# Fitting a minibinder to an OmpA family protein

The surface this binder covers, on a bacterial OmpA family protein, is a patchwork of loops and helices bearing aromatic rings and both kinds of charge. The binder, a 76-residue helical protein, meets it mainly through helix 1, with help from helices 2 and 4.

Target sequence: NGRARLDGINFDFSSARLQPESEPLLKQVAAMLNGHPDWTLTLEGHTDNVGGEAYNQRLSEQRAAAVVASLVAQGVDAKRLVSAGFGMDKPVASNDSEAGRAQNRRVEIMRK

Starting binder: SKLDREPLTYEALDQVGKIASEEGIDIEALKVFIKKQKKAPLIKIKKFLGTKVSPERAEEIYQKMKKIISEIKAAQ

Backbone model:
């Protein structure tokens, strides 16, 4: 349905700086996009409910933008990519348990 | 227990930073402190908090952090 979770993207704490361990996944995403030149993607950042809303909103926005910047650096046309951050506003699991919070801490891609 | 003295993963540190930011702790100073500690354990973060706020408030913030880290560890 054009939506997928990106497992394996990691950031430095309290930062939008991607850890090197994220590189293999991001190379795979870039390769997929190169094989489908008519695709456009939205990169969506999401958090759990730990911390403040404003902080989480900003962090999710900056992290999604950093993923886009990484893909552009790997040759993906910037016009094919949009980033958005949703902070804690769109949970996919309960924030009442760590298992659910871990599911909410995610980056998703959505094909347009 | 040993939880306070274990080096924190980047995931755990990220949650610690979010709590610190919500509690009004200078997050940029916390980032500098943690980089010097190379995976700072929670006990050292508690000492840092004591340099920024009263002992009572430092303890409250520390307990919130400890609870979250305990839950992360239990879920692994």
């Amino acid at each position: 349905n054009g939506r997928a979770r990106l497992d394996g993207i990691n950031f430095d704490f309290s930062s939008a700086r991607l850890q090197p361990e994220s590189e293999p996944l991001l190379k795979q995403v870039a390769a997929m996009l190169n094989g489908h030149p008519d695709w456009t993607l939205t990169l969506e950042g999401h958090t759990d409910n730990v911390g403040g809303e404003a902080y989480n909103q900003r962090l999710s926005e900056q992290r999604a933008a950093a993923v886009v910047a990484s893909l552009v650096a790997q040759g993906v046309d910037a016009k094919r990519l949009v980033s958005a951050g949703f902070g804690m506003d769109k949970p996919v699991a309960s924030n009442d348990s760590e298992a659910g919070r871990a599911q909410n801490r995610r980056v998703e891609i959505m094909r347009k | 227990s040993k939880l306070d003295r274990e080096p924190l993963t980047y995931e755990a540190l990220d949650q610690v930073g979010k709590i610190a930011s919500e509690e009004g702790i200078d997050i940029e100073a916390l980032k500098v402190f943690i980089k010097k500690q190379k995976k700072a354990p929670l006990i050292k973060i508690k000492k840092f908090l004591g340099t920024k706020v009263s002992p009572e408030r430092a303890e409250e913030i520390y307990q919130k952090m400890k609870k979250i880290i305990s839950e992360i560890k239990a879920a692994q």

None of these binders has been made or assayed; all structures and outcomes are computed. Each mutant carries substitutions in the binder and is compared with the parent, the best design so far.

## 1. E11K + K18Q

How does E11K + K18Q affect the bound state? It is predicted to be strongly destabilised. In the parent, Glu11 forms a salt bridge with target Arg105, and Lys18 forms one with target Asp48. The mutant cannot be placed reliably, plausibly because reversing one charge and neutralising the other removes both pairings.

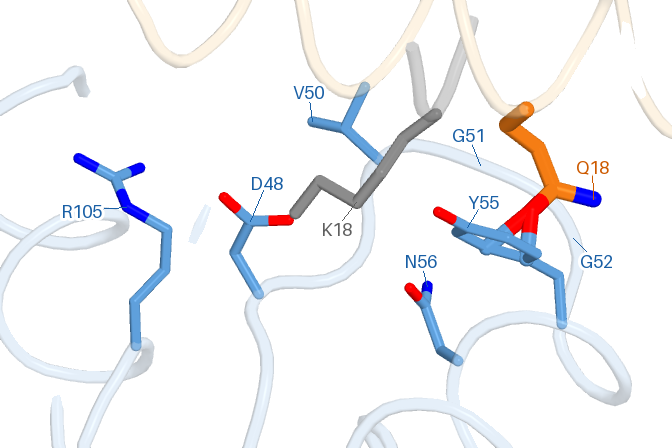
K18Q near target Asp48, Val50 and Tyr55, with the old side chain gray, the new one orange and target residues blue. Each close-up shows one of several predicted models, with close polar atoms joined by dashes; the description keeps to bonds found in a majority of the models.

## 2. Q15Y + G17L

Is binding impaired by Q15Y + G17L? Yes, the prediction is weaker binding. The parent's Gln15 hydrogen-bonds to target Asp48 and rests against target Val50, while its Gly17 only grazes target Ser14. A rigid tyrosine may miss that hydrogen bond, but the new pose is uncertain and either substitution could be responsible.

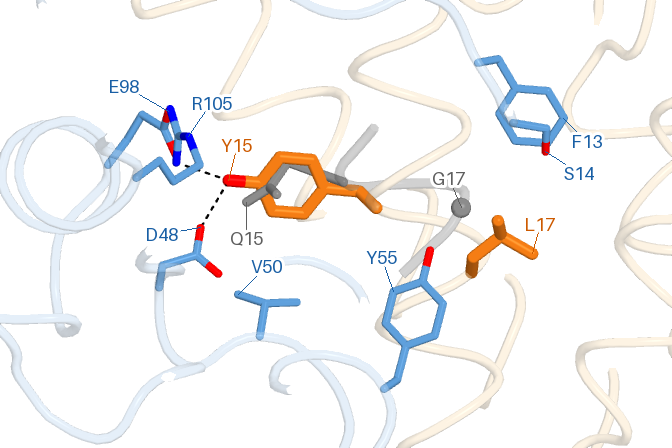
Q15Y + G17L with target Phe13, Ser14, Asp48 and Val50.

## 3. D14P + I68R

Does D14P + I68R improve recognition of the target? No, predicted recognition worsens sharply, leaving no dependable pose. Binder Asp14 makes three kinds of contact with the target: packing on Phe13, a hydrogen bond to the Ser14 backbone and a salt bridge with Arg63. Proline lacks the carboxylate and tends to disrupt helices. Replacing the binder's peripheral Ile68 may also bring a positive charge near target Arg101.

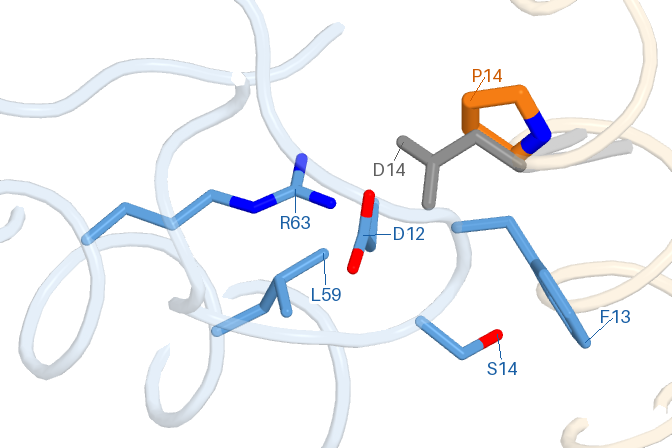
D14P beside target Phe13, Ser14 and Arg63.

## 4. D14S + E71D

What does D14S + E71D do to the bound state? It greatly destabilises the modelled complex, whose arrangement becomes unclear. Serine is gentler on a helix than proline but still cannot form a salt bridge with target Arg63. On helix 4, the parent's Glu71 pairs with target Arg101, and the shorter aspartate may not reach.

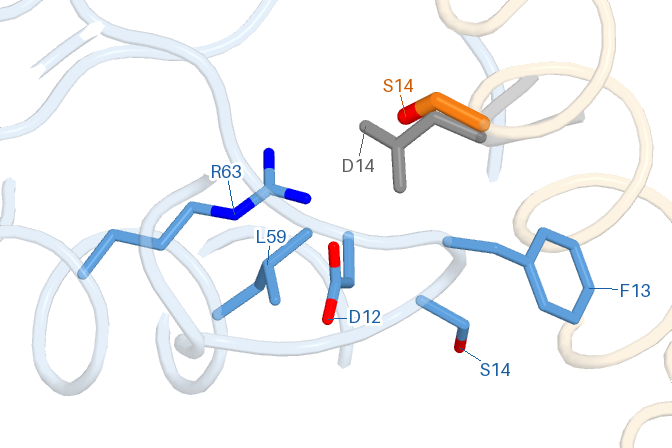
D14S with target Phe13, Ser14 and Arg63.

## 5. K18I + E22L

Does binding suffer with K18I + E22L? Yes, it is expected to suffer badly. Besides pairing with target Asp48, binder Lys18 lies against target Val50 and Tyr55. Isoleucine offers hydrocarbon without the charge, while leucine replaces the binder's Glu22 over target Gly51 and Gly52. No convincing pose emerges, suggesting that nonpolar packing alone is insufficient here.

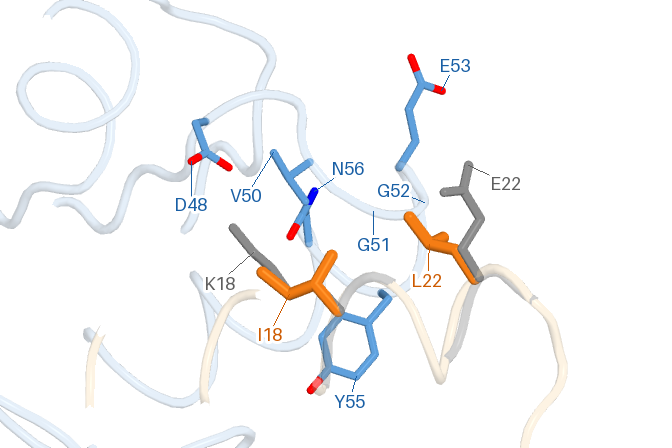
K18I + E22L beside target Asp48, Val50, Gly51, Gly52 and Tyr55.

## 6. E11M + E71D

Is the target better recognised with E11M + E71D? No, computed recognition is much worse, and the binder's position is unresolved. Methionine removes the charge that binder Glu11 holds near target Glu98, but also its salt bridge with target Arg105. With binder Glu71 shortened too, the likely cost is weaker pairing with two arginines.

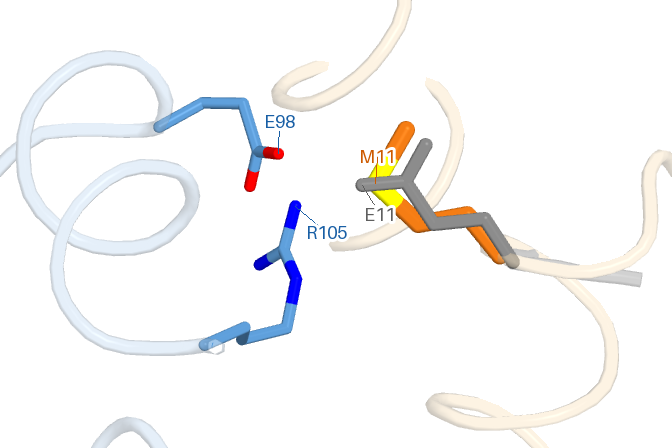
E11M near target Glu98 and Arg105.

## 7. Q15V + K31F + E71Y + I72Y

How would you characterise the impact of Q15V + K31F + E71Y + I72Y on the bound state? It is heavily destabilised in the prediction, with no trustworthy pose. Three polar partners of the target go at once: Gln15 for Asp48, Lys31 for the Ser14 backbone and Glu71 for Arg101. Tyrosine also enlarges binder position 72 beside target Glu98. The blame cannot be divided.

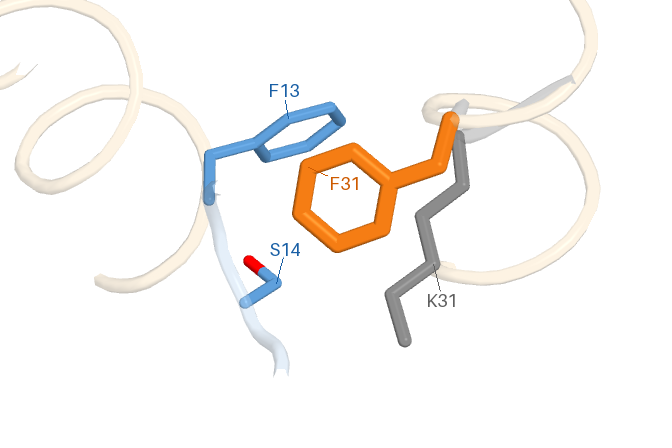
K31F next to target Phe13 and Ser14.

## 8. I19L + E22T

Is binding weakened by I19L + E22T? Yes, modelled binding declines. The parent's Ile19 touches target Val50, and its Glu22 covers the two glycines that follow. Leucine changes the branching, and threonine is shorter and less suited to a helix. The fit may loosen, though the pose is too uncertain to show this.

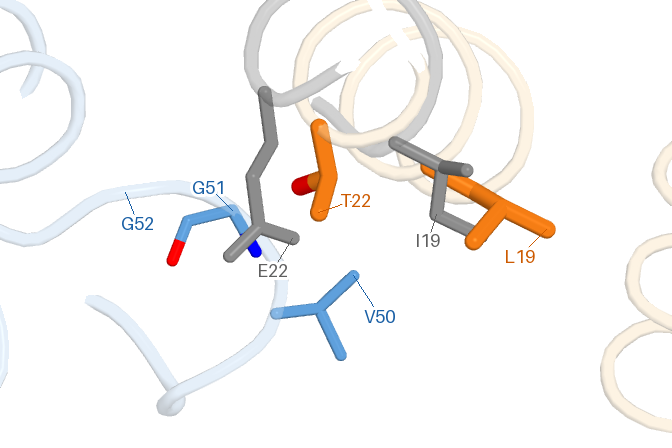
E22T + I19L along target Val50, Gly51 and Gly52.

## 9. I34R + E71I

Does I34R + E71I confer improved recognition? No, a steep decline is predicted, without a settled pose. Arginine puts a charge where binder Ile34 meets the nonpolar ring of target Phe13, and isoleucine at binder position 71 cannot pair with target Arg101. Both are plausible costs.

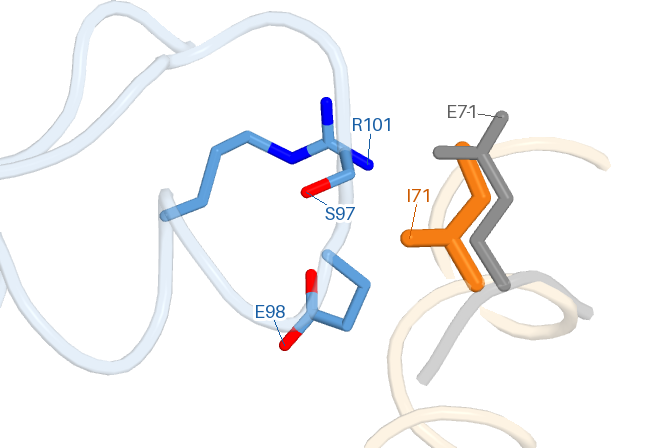
E71I near target Glu98 and Arg101.

## 10. G17M + I72A

What happens to the bound state with G17M + I72A? It is predicted to be greatly stabilised, and this mutant becomes the parent. Where glycine hardly reached the target, Met17 now packs against target Phe13 and Ser14, while binder Ala72 keeps the contact with target Glu98. Binder Lys35 also gains contact with Phe13 and no longer sits near target Arg17.

Flexible methionine probably fills a gap and steadies the helix, although its effect is not isolated. Leucine here accompanied a decline, but came with Q15Y, so the comparison settles little.

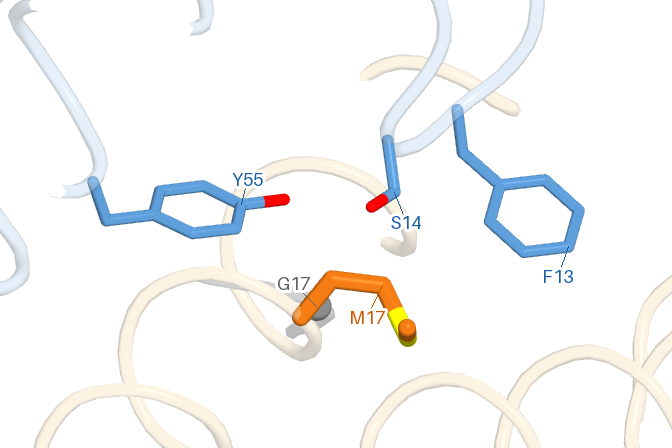
G17M with target Phe13, Ser14 and Tyr55.

## 11. Y10W + D14V

Is binding impaired by Y10W + D14V? Yes, severely, according to the prediction, which yields no clear pose. The parent's Tyr10 lies against target Asp12, Phe13 and Gln19, where tryptophan may be too bulky. Valine, like proline and serine before it, removes the charge that binder Asp14 offers target Arg63.

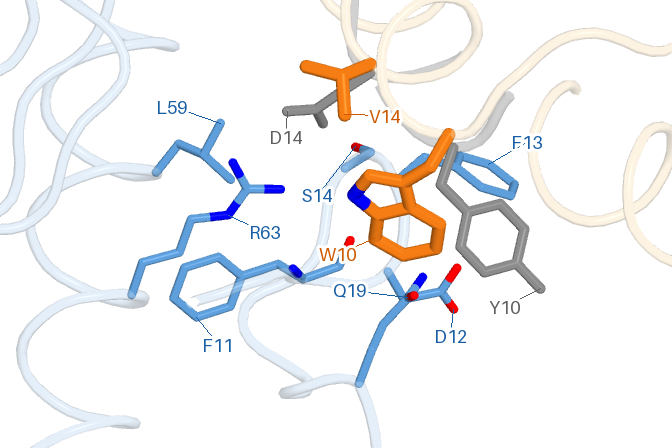
Y10W + D14V among target Asp12, Phe13, Gln19 and Arg63.

## 12. Y10F + K18H + E22A + K31E

Does Y10F + K18H + E22A + K31E sharpen recognition? No, it is expected to be far poorer, and the pose is doubtful. Binder position 10 loses only a hydroxyl and position 22 most of its side chain. The likelier costs are a mostly neutral histidine facing target Asp48, and a glutamate that cannot donate binder Lys31's hydrogen bond to the target Ser14 backbone.

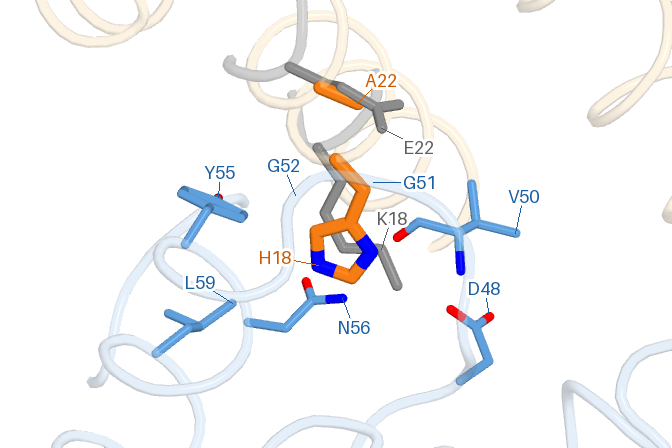
K18H + E22A near target Asp48, Val50, Gly51, Gly52 and Tyr55.

## 13. Y10N + K18R

How does the bound state respond to Y10N + K18R? It is stabilised in the model, and both substitutions are carried forward. Binder Asn10 gives up tyrosine's contact with target Gln19, but still packs on target Asp12 and Phe13 and adds hydrogen bonds to the target backbone at Phe11 and Phe13.

Binder Arg18 keeps lysine's contacts with target Asp48, Val50 and Tyr55, and adds a hydrogen bond to the Val50 backbone. These new bonds seem to outweigh its closeness to positively charged target Arg105 and binder Gln15's lost contact with Val50.

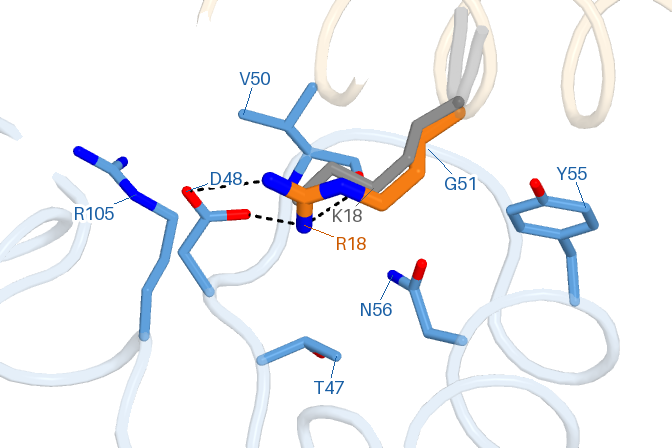
K18R among target Asp48, Val50, Tyr55 and Arg105.

## 14. K2E + V32K + K35E + P41Q

Is binding harmed by K2E + V32K + K35E + P41Q? Not at all; predicted binding is enhanced, making this the new parent. Binder positions 2, 32 and 41 have no lasting contact with the target before or after, and Glu35 leans on target Phe13 as lysine did. The contacts do not explain the gain.

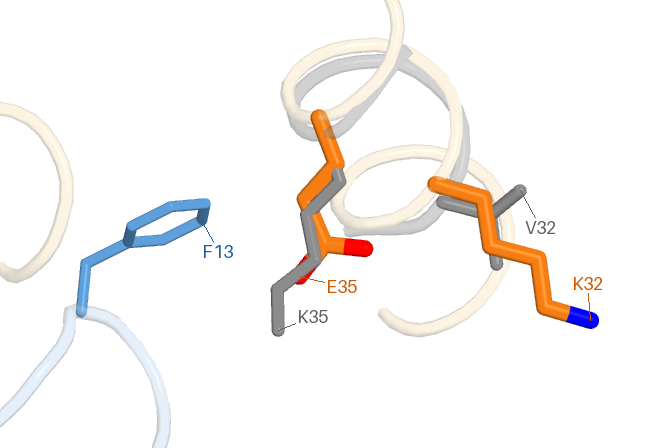
K35E + V32K with target Phe13.

## 15. L13Y + D14P + S21A + E22K

Does L13Y + D14P + S21A + E22K improve recognition? No, computed recognition falls steeply, and no firm pose remains. Proline again removes the binder's salt bridge with target Arg63 and may distort helix 1. The other substitutions alter binder Leu13 against target Phe13, binder Ser21 against target Tyr55 and binder Glu22 against the target's glycine pair, so each may contribute.

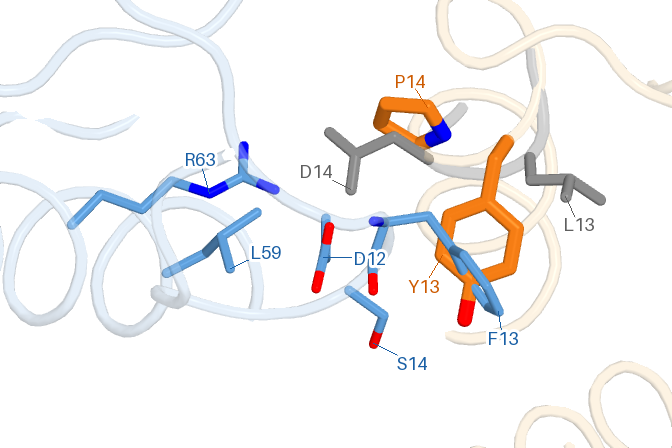
D14P + L13Y beside target Phe13, Ser14 and Arg63.

## 16. L13M + R18T

What is the impact of L13M + R18T on the bound state? It is predicted to be much less stable, with the binder's placement in doubt. Methionine keeps binder position 13 nonpolar beside target Phe13. Threonine is the more drastic change, lacking the charge and reach with which binder Arg18 engages target Asp48 and the Val50 backbone.

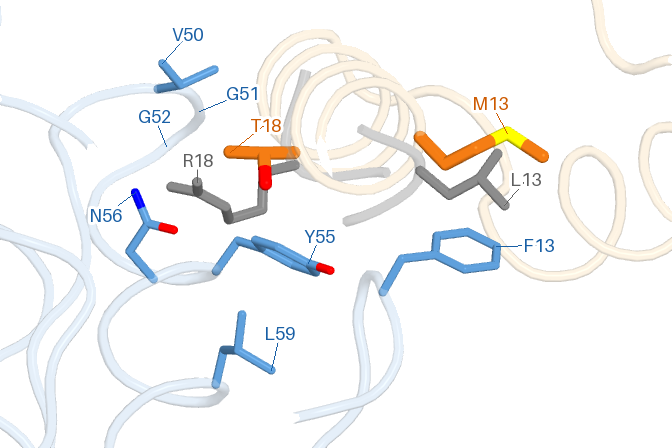
R18T + L13M with target Phe13, Val50 and Tyr55.

## What this target asks of a binder

The best design is mutant 14, which carries K2E + Y10N + G17M + K18R + V32K + K35E + P41Q + I72A. Its interface is modelled with confidence, and its predicted binding is far better than the starting binder's.

Final binder: SELDREPLTNEALDQVMRIASEEGIDIEALKKFIEKQKKAQLIKIKKFLGTKVSPERAEEIYQKMKKIISEAKAAQ

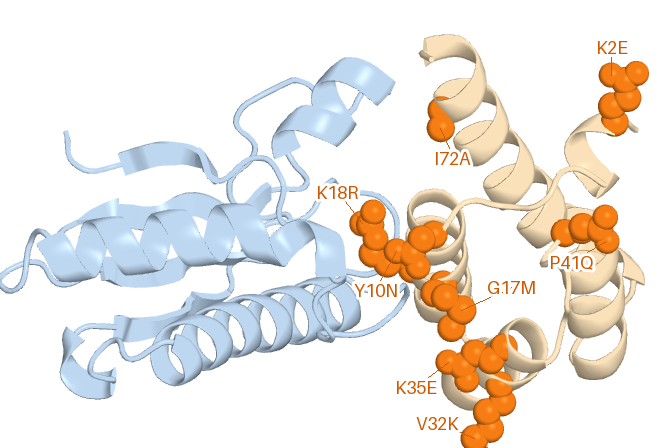
The final complex, with the target pale blue, the binder pale orange and side chains that differ from the start as orange spheres.

The predictions favor an interface carried by helix 1, with matched charges: binder Asp14 for target Arg63, a long positive side chain at binder position 18 for target Asp48, and binder Glu11 and Glu71 for target Arg105 and Arg101. They also favor hydrogen bonds to the target's loop backbones from binder Asn10, Arg18 and Lys31, and to target Asp48 from binder Gln15.

Target Phe13 appears to want nonpolar neighbours, supplied by binder Leu13, Met17 and Ile34. Binder Ile19 and Glu22 cover the target loop from Val50 to Gly52, while a small alanine suffices at binder position 72.

The predictions argue against neutralising or reversing the salt-bridging side chains, shortening Glu71, trading polar contacts for hydrophobic bulk, or placing proline in helix 1. Since every mutant combines substitutions, each single-position preference remains an inference.